# Reading a nanobody interface with Gb

The starting design is a nanobody that rests its CDR3 loop against helices of Gb, a protein from Venturia, with CDR1, CDR2 and the framework alongside.

Target sequence: MSIQEKYDDAYKNAKNLKGGDQQDQLDFYGWAKVASGADFAEAKRPGGFDFQGKYKYGAWEKVVMAGLSKERAQEEYVKRFEELKNKHGLKA

Starting nanobody: QVQLVESGGGLVQAGGSLRLSCAASGNIYRNSAMGWYRQTPGSQRELVATIEIENGRIAGNTNYVDSVKGRFTISGDNAKNTVYLQMSSLKPEDTAVYYCNLLQFFFLDDRSINYWGQGTQVTVSS

The predicted pose of the binder on its target:
């Protein structure tokens, strides 16, 4: 399978993981934004009461500042997904 | 799985002060928000103040609704997993049941979950 095919499968199934913590979810979010080709220069800064948006923005920014390419972000996503699947399992 | 226990309510004269406490226990996410809401009979709960939990620490950004700015202060004690609402210059209009809230976020599907305490009555007499 290509990395794109592995990523598409992982992305589709991430919500079905039986485990993982909130930081795993934020890491997935940041990697997915870069993996999808989203442009951080167009990202909107969240408002003062938008706590969820603040954490999402920060997670995306972290991946962008680390300089990850689209393919590298897909690889990181797949790696973490497989680790969590092996550790906790996957729902149907 | 999360429990919130409020205390510190009571009767106080206008112009007085009270400090509310909310002790949190259970599975609290590292990035979440705690806050205080208030409710009078026949009305919906109204947001009063919020404080962020960032990386497991109650010490993040605070926010207040306009009607309480300058009079109320929200703070936290990480050692006790407790959030406080210091209320000063109390007015009869502040009379309400005050509820502690914990808002926990999911980032794969943009859901959030609210947890509520039992409430504590604050009565401000003129």
């Amino acid at each position: 399978m290509s990395i794109q095919e592995k990523y598409d499968d992982a992305y589709k199934n991430a919500k079905n993981l039986k485990g993982g913590d909130q930081q795993d979810q934020l890491d997935f979010y940041g990697w997915a934004k870069v993996a999808s080709g989203a442009d951080f220069a167009e990202a909107k800064r969240p408002g003062g009461f938008d706590f969820q948006g603040k954490y999402k923005y920060g997670a995306w920014e972290k991946v962008v500042m680390a300089g990850l390419s689209k393919e590298r972000a897909q690889e990181e996503y797949v790696k973490r997904f497989e680790e969590l699947k092996n550790k906790h399992g996957l729902k149907a | 799985q999360v429990q919130l226990v409020e205390s510190g309510g009571g009767l106080v004269q206008a112009g007085g002060s009270l400090r509310l406490s909310c002790a949190a226990s259970g599975n609290i996410y590292r990035n979440s928000a705690m806050g205080w809401y208030r409710q009078t009979p026949g009305s919906q709960r109204e947001l009063v103040a919020t404080i962020e939990i960032e990386n497991g620490r109650i010490a993040g950004n605070t926010n207040y609704v306009d009607s309480v700015k300058g009079r109320f202060t929200i703070s936290g004690d990480n050692a006790k997993n407790t959030v406080y609402l210091q209320m000063s210059s109390l007015k009869p209009e502040d009379t309400a049941v005050y509820y502690c809230n914990l808002l926990q976020f999911f980032f794969l599907d943009d859901r959030s979950i609210n947890y509520w305490g039992q409430g504590t009555q604050v009565t401000v007499s003129s």

The binder's Phe105, Phe107 and Leu108 lie across the target surface around Gln22, Gln25, Gln52 and Tyr55. Binder Glu52 and Glu54 pair with target Lys54, and binder Asp110 with target Lys56. Numbering is sequential along each chain, not by an antibody scheme, and substitutions are always in the binder.

All structures and binding effects here are model predictions, so experiments might disagree.

## Step 1

Problem: Glu52 pairs with target Lys54, Asp110 with Lys56, and Phe107 nestles among Gln22, Gln25, Leu26, Gln52, Tyr55 and Lys56. What follows from glutamate 52 to tryptophan, phenylalanine 107 to tryptophan and aspartate 110 to tyrosine?

Solution: Affinity is expected to fall sharply, and no reliable pose emerges. Lost charge pairing and added bulk are both plausible causes.

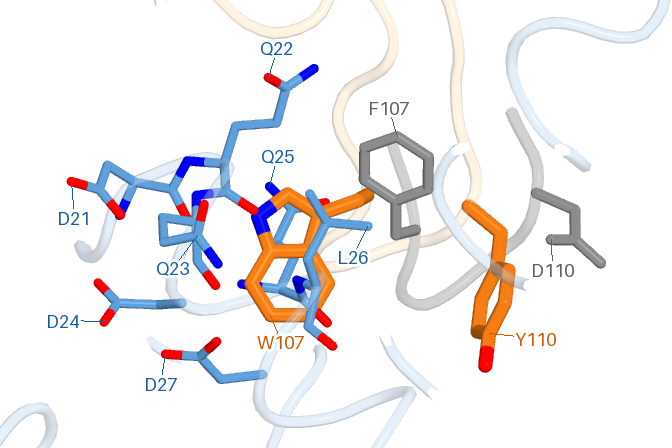
Trp107 and Tyr110, overlaid on the earlier pose near target Asp21 to Asp27, with old side chains gray, new ones orange and target residues blue. Dashes in these pictures mark polar contacts in a single prediction; some don't hold up in repeat predictions, and the text doesn't count them.

## Step 2

Problem: Asn31 hydrogen-bonds to target Gln22, Glu54 pairs with Lys54, and Phe105 covers Phe51, Gln52 and Tyr55. How do asparagine 31 to aspartate, glutamate 54 to aspartate and phenylalanine 105 to serine fare?

Solution: The variant is far inferior by the score, with no dependable placement. Serine probably cannot replace a ring against this aromatic patch.

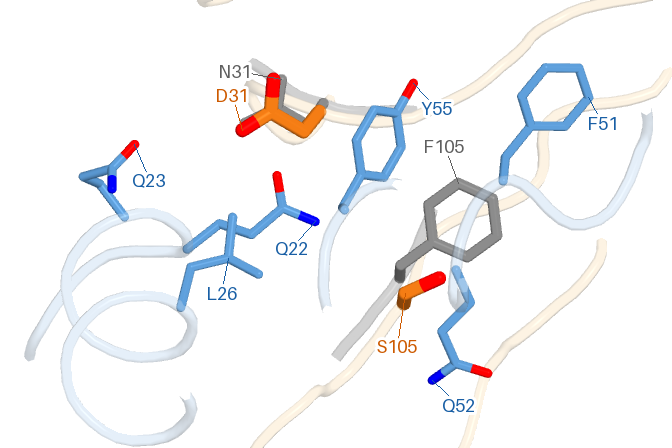
Asp31 and Ser105 with target Gln22, Phe51 and Tyr55.

## Step 3

Problem: Ala33 touches target Phe51, Phe107 lies against Leu26, and Leu108 meets Ala14, Gln25 and Phe28. What about alanine 33 to valine, phenylalanine 107 to leucine and leucine 108 to glutamine?

Solution: Predicted binding is much weaker, and the pose is uncertain. A smaller residue at 107 and a polar one at 108 may both erode nonpolar packing.

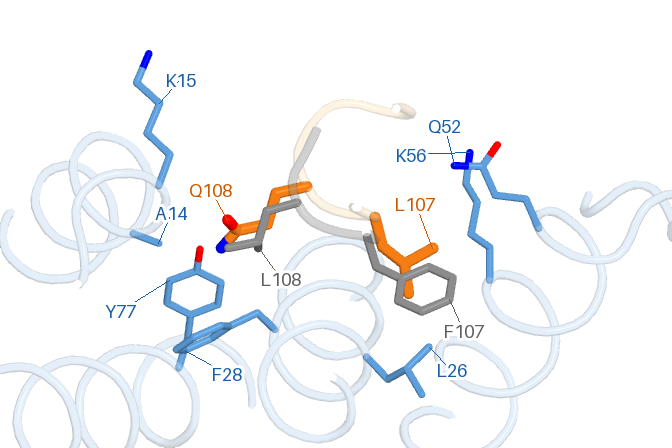
Leu107 and Gln108 with target Ala14, Leu26 and Phe28.

## Step 4

Problem: Binder Tyr29 rests on target Gln22, Arg30 grazes it, and Asp110 pairs with Lys56. What comes of tyrosine 29 to aspartate, arginine 30 to lysine and aspartate 110 to glycine?

Solution: These are expected to reduce affinity. Asp29 and Lys30 keep similar contacts, but Gly110 only brushes target Gln52. The salt bridge disappears, as do backbone hydrogen bonds from binder Phe105 and Phe106, suggesting a loosened loop.

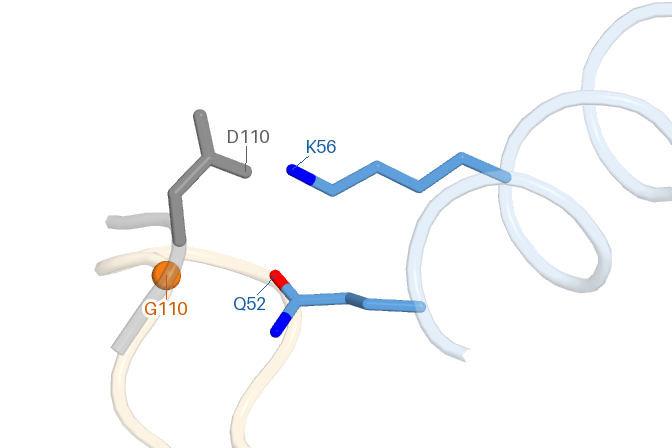
Gly110 with target Gln52 and Lys56.

## Step 5

Problem: Arg30 skims target Gln22, while Phe105 and Phe107 both press on Gln52 and Tyr55. How does the complex respond to arginine 30 to glutamine, phenylalanine 105 to arginine and phenylalanine 107 to isoleucine?

Solution: It is predicted to be greatly destabilized, with no trustworthy pose. Neither a flexible cation nor a branched chain seems likely to reproduce the rings' broad faces.

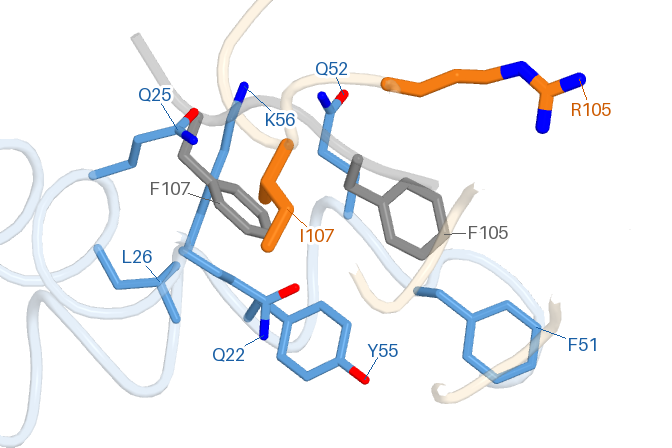
Arg105 and Ile107 with target Phe51, Gln52 and Tyr55.

## Step 6

Problem: Ile53 bonds through its backbone to target Tyr55, which Phe105 and Phe107 also touch. What happens with isoleucine 53 to tyrosine, phenylalanine 105 to aspartate and phenylalanine 107 to valine?

Solution: The design is far inferior by the score and cannot be placed confidently. Burying aspartate is probably costly, and valine may leave a gap.

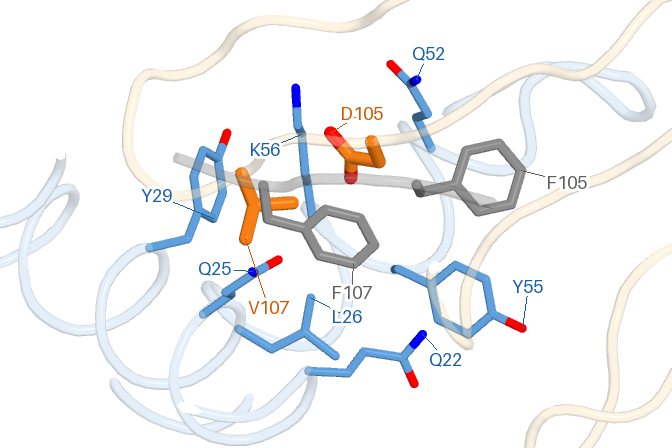
Asp105 and Val107 with target Leu26, Gln52 and Tyr55.

## Step 7

Problem: Arg30 grazes target Gln22, and the backbones of Ile53 and Phe106 bond to Tyr55 and Gln52, respectively. Where do arginine 30 to glutamate, isoleucine 53 to threonine and phenylalanine 106 to tyrosine lead?

Solution: The variant is predicted to bind more weakly. The new residues make only glancing contact, and both backbone bonds vanish. Binder Asn31 also loses a hydrogen bond and Glu54 its salt bridge, so the loops may have shifted.

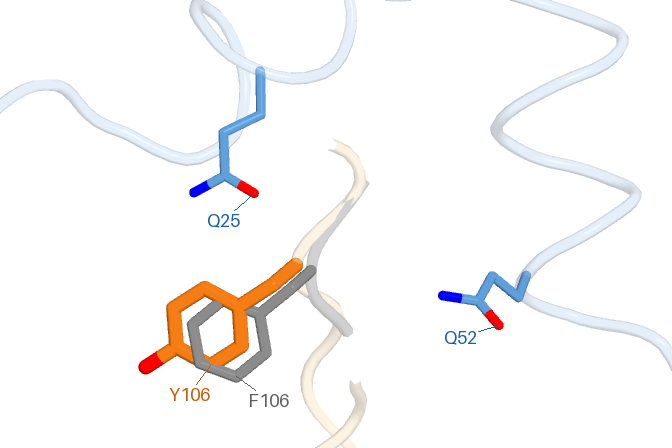
Tyr106 with target Gln25 and Gln52.

## Step 8

Problem: Phe105 covers target Phe51, Phe107 meets Leu26, and Leu108 meets Phe28. What do phenylalanine 105 to isoleucine, phenylalanine 107 to tyrosine and leucine 108 to threonine do?

Solution: They are expected to reduce affinity greatly, and no firm pose results. Branching and added hydroxyls may disturb a close fit.

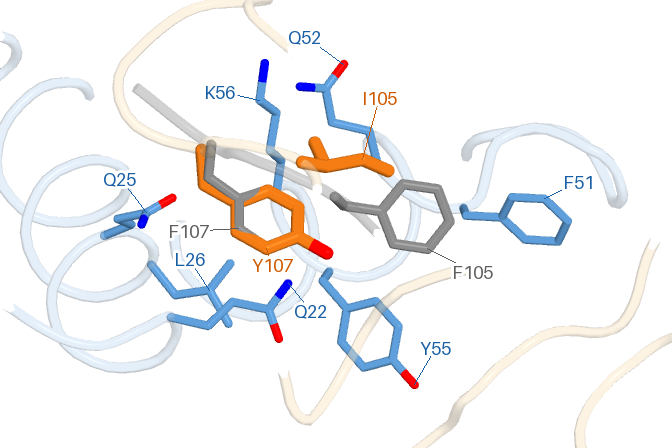
Ile105 and Tyr107 with target Leu26, Phe51 and Tyr55.

## Step 9

Problem: Thr50 leans on target Phe51, while Phe107 and Leu108 both meet Gln25. How about threonine 50 to aspartate, phenylalanine 107 to tyrosine and leucine 108 to serine?

Solution: Much weaker binding is predicted, with the placement unresolved. Each substitution adds polarity at a packing contact, which could make shedding water more costly.

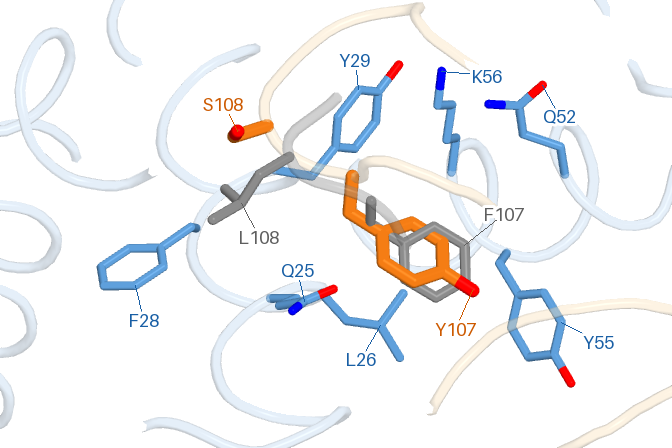
Tyr107 and Ser108 with target Gln25, Leu26 and Phe28.

## Step 10

Problem: Binder Tyr29 touches target Gln22, Phe106 bonds through its backbone to Gln52, and Asp110 pairs with Lys56. What results from tyrosine 29 to glutamate, phenylalanine 106 to tryptophan and aspartate 110 to asparagine?

Solution: The variant is inferior by the score. Glu29 still meets target Gln22 and binder Thr50 gains contact with target Phe49, but Trp106 loses the backbone bond. Asn110 hydrogen-bonds to target Lys56, probably a poorer substitute for charge pairing.

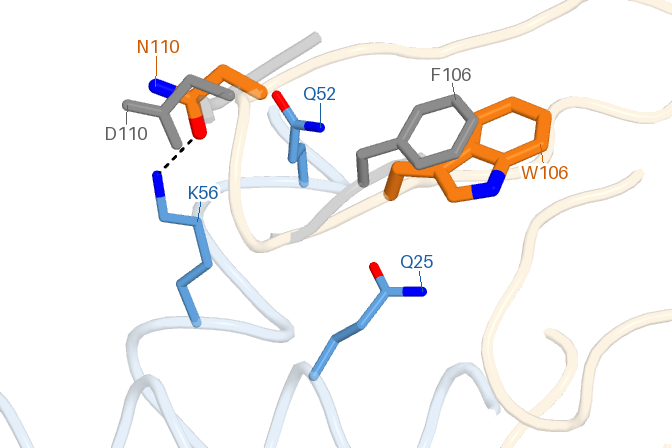
Trp106 and Asn110 with target Gln25, Gln52 and Lys56.

## Step 11

Problem: Glu52 and Asp110 pair with target lysines, and Leu108 sits against Ala14 and Phe28. What is the effect of glutamate 52 to glutamine, leucine 108 to aspartate and aspartate 110 to leucine?

Solution: These are predicted to destabilize the complex severely, leaving no credible pose. Charge leaves the lysines and arrives at a nonpolar patch, likely a mismatch in both places.

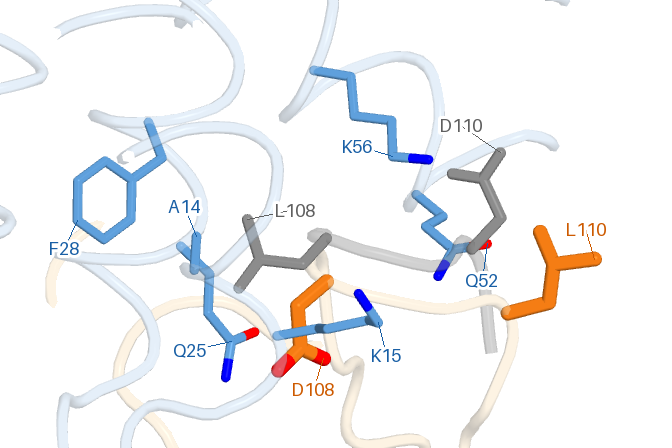
Asp108 and Leu110 with target Ala14, Phe28 and Lys56.

## Step 12

Problem: Binder Tyr29 rests on target Gln22, Asn31 hydrogen-bonds to Gln22 and touches Tyr55, and Gly56 makes no lasting contact. What follows from tyrosine 29 to leucine, asparagine 31 to leucine and glycine 56 to serine?

Solution: The variant is predicted to bind more tightly and becomes the running best. Leu29 still meets target Gln22. Leu31 gives up the side-chain hydrogen bond, keeps the backbone one, and packs against Gln22 and Tyr55. Binder Ser56 makes no steady contact, and Glu54 loses its salt bridge. Added nonpolar packing may outweigh those losses, though no substitution is tested alone.

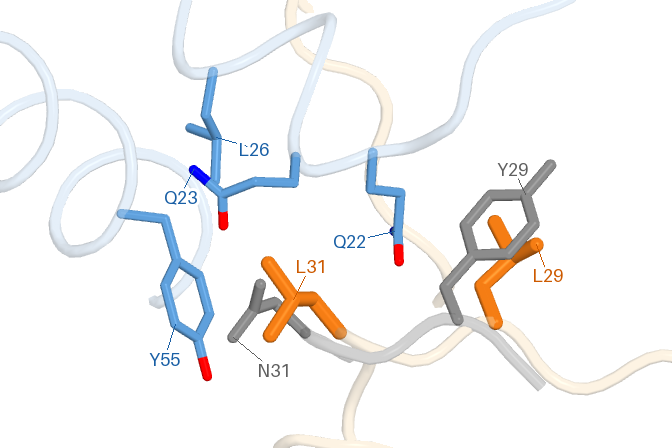
Leu29 and Leu31 with target Gln22, Leu26 and Tyr55.

## Step 13

Problem: In the new running best, Phe105 covers target Phe51 and Gln52, Phe106 bonds to Gln52, and Leu108 meets Phe28. How do phenylalanine 105 to asparagine, phenylalanine 106 to glutamine and leucine 108 to asparagine compare?

Solution: They are far inferior by the score, yielding no reliable pose. Amides presumably offer too little nonpolar surface.

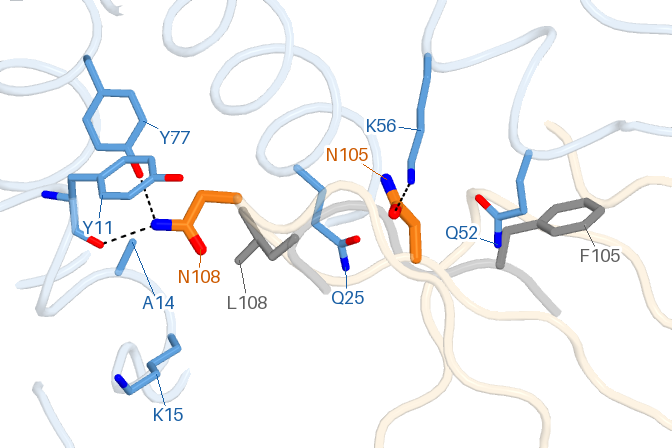
Asn105 and Asn108 with target Ala14, Gln25 and Gln52.

## Step 14

Problem: Phe107 packs broadly and bonds through its backbone to target Gln25, Leu108 meets Ala14, Gln25 and Phe28, and Asp109 has no stable partner. What about phenylalanine 107 to lysine, leucine 108 to proline and aspartate 109 to serine?

Solution: A large drop in affinity is expected. Lys107 merely grazes target Gln25, Pro108 packs only there, and Ser109 remains unengaged. Binder Glu52 and Phe106 lose hydrogen bonds and Asp110 its salt bridge, suggesting that the loop has come unseated.

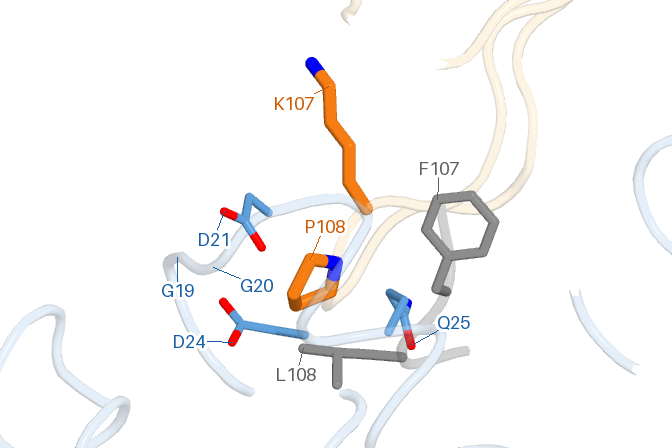
Lys107 and Pro108 near target Asp21, Asp24 and Gln25, with the old binder overlaid on the new pose.

## Step 15

Problem: Phe105 lies on target Phe51, Phe107 on Tyr55, and Leu108 on Phe28. What comes of phenylalanine 105 to leucine, phenylalanine 107 to isoleucine and leucine 108 to glutamine?

Solution: The design is predicted to bind far more weakly, without a settled pose. Aliphatic chains may fit worse than rings, although polar Gln108 clouds that inference.

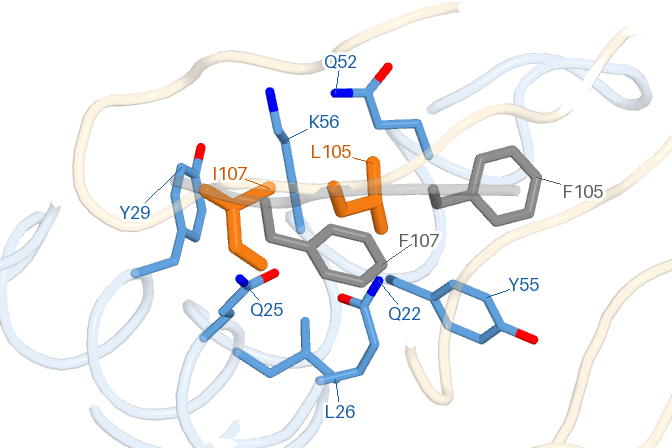
Leu105 and Ile107 with target Leu26, Gln52 and Tyr55.

## Step 16

Problem: Phe106 bonds to target Gln52, while Phe107 and Leu108 pack around Gln25. What happens with phenylalanine 106 to serine, phenylalanine 107 to isoleucine and leucine 108 to isoleucine?

Solution: Strong destabilization is predicted, and the pose is doubtful. Positions 107 and 108 stay nonpolar, so shape may matter, or Ser106 may unsettle the loop.

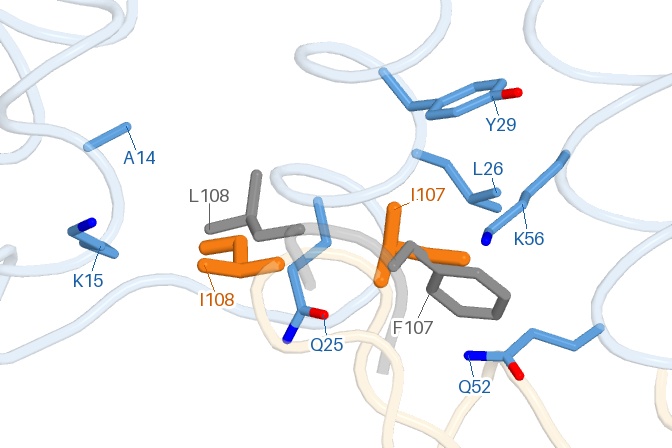
Ile107 and Ile108 with target Ala14, Gln25 and Leu26.

## Step 17

Problem: In CDR3, Leu103, Ser112 and Asn114 have no steady target contact. What do leucine 103 to threonine, serine 112 to threonine and asparagine 114 to histidine do?

Solution: They are expected to enhance affinity, and all are carried into the running best. Thr112 just brushes target Gln52, while the others stay unengaged. The contacts do not explain the gain, though an effect on loop shape is possible.

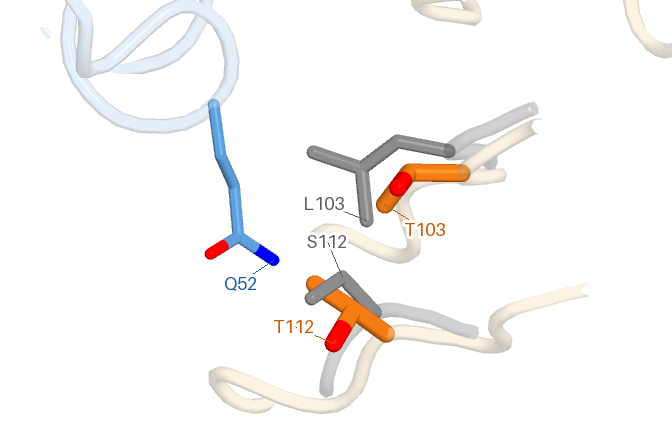
Thr103 and Thr112 with target Gln52.

## Step 18

Problem: The backbones of Arg30 and Phe105 bond to target Gln22, Phe105 covers Phe51 and Gln52, and Phe106 bonds to Gln52. How do arginine 30 to glutamine, phenylalanine 105 to histidine and phenylalanine 106 to leucine fare?

Solution: The variant is far inferior by the score. The bonds to target Gln22 survive, but His105 loses Phe51 and Leu106 only skims Gln25. Binder Arg111 loses its backbone bond, and Glu54 replaces Glu52 in bonding to target Tyr55. A smaller, more polar ring may anchor the loop less well.

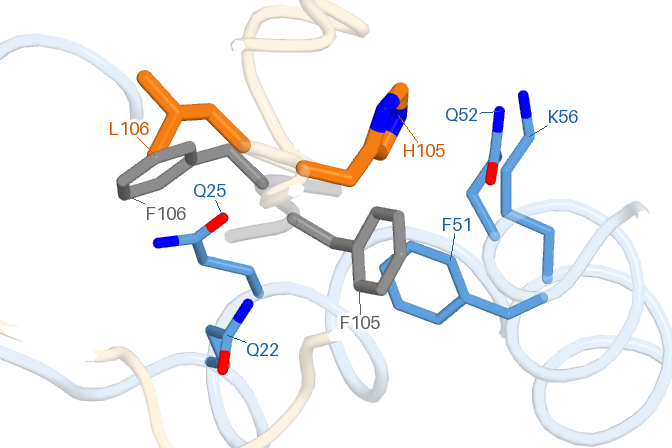
His105 and Leu106 with target Gln25, Phe51 and Gln52.

## What the target wants

The overall best comes from step 17 and carries Leu29, Leu31, Ser56, Thr103, Thr112 and His114. It is far superior to the start by the score, with a confidently predicted interface.

Final nanobody: QVQLVESGGGLVQAGGSLRLSCAASGNILRLSAMGWYRQTPGSQRELVATIEIENSRIAGNTNYVDSVKGRFTISGDNAKNTVYLQMSSLKPEDTAVYYCNLTQFFFLDDRTIHYWGQGTQVTVSS

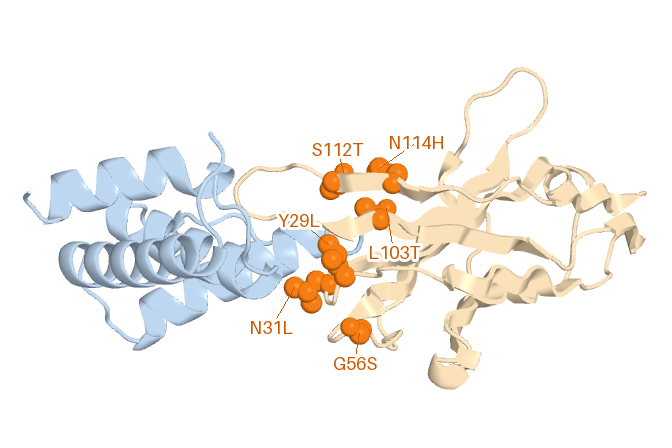
The final complex, with the target pale blue, the binder pale orange and changed side chains as orange spheres.

The predictions favor keeping the binder's nonpolar core: Phe105 against target Phe51 and Gln52, Phe107 among Gln25, Leu26 and Tyr55, and Leu108 against Ala14 and Phe28. Every variant altering this core scores far worse, even with conservative replacements, although substitutions always come in groups.

They also favor retaining binder Phe106, whose backbone bonds to target Gln52, and the acidic Glu52 and Asp110 opposite target Lys54 and Lys56. Binder Ala33, Leu47, Thr50 and Asn63 complete the packing around target Phe49 and Phe51.

Predicted gains come at the margins, with leucines at binder positions 29 and 31 beside target Gln22 and with changes flanking the CDR3 core. The predictions discourage acids at 29 and 31, neutralizing the partners of the lysines at 52 and 110, and any added polarity or altered shape in the core.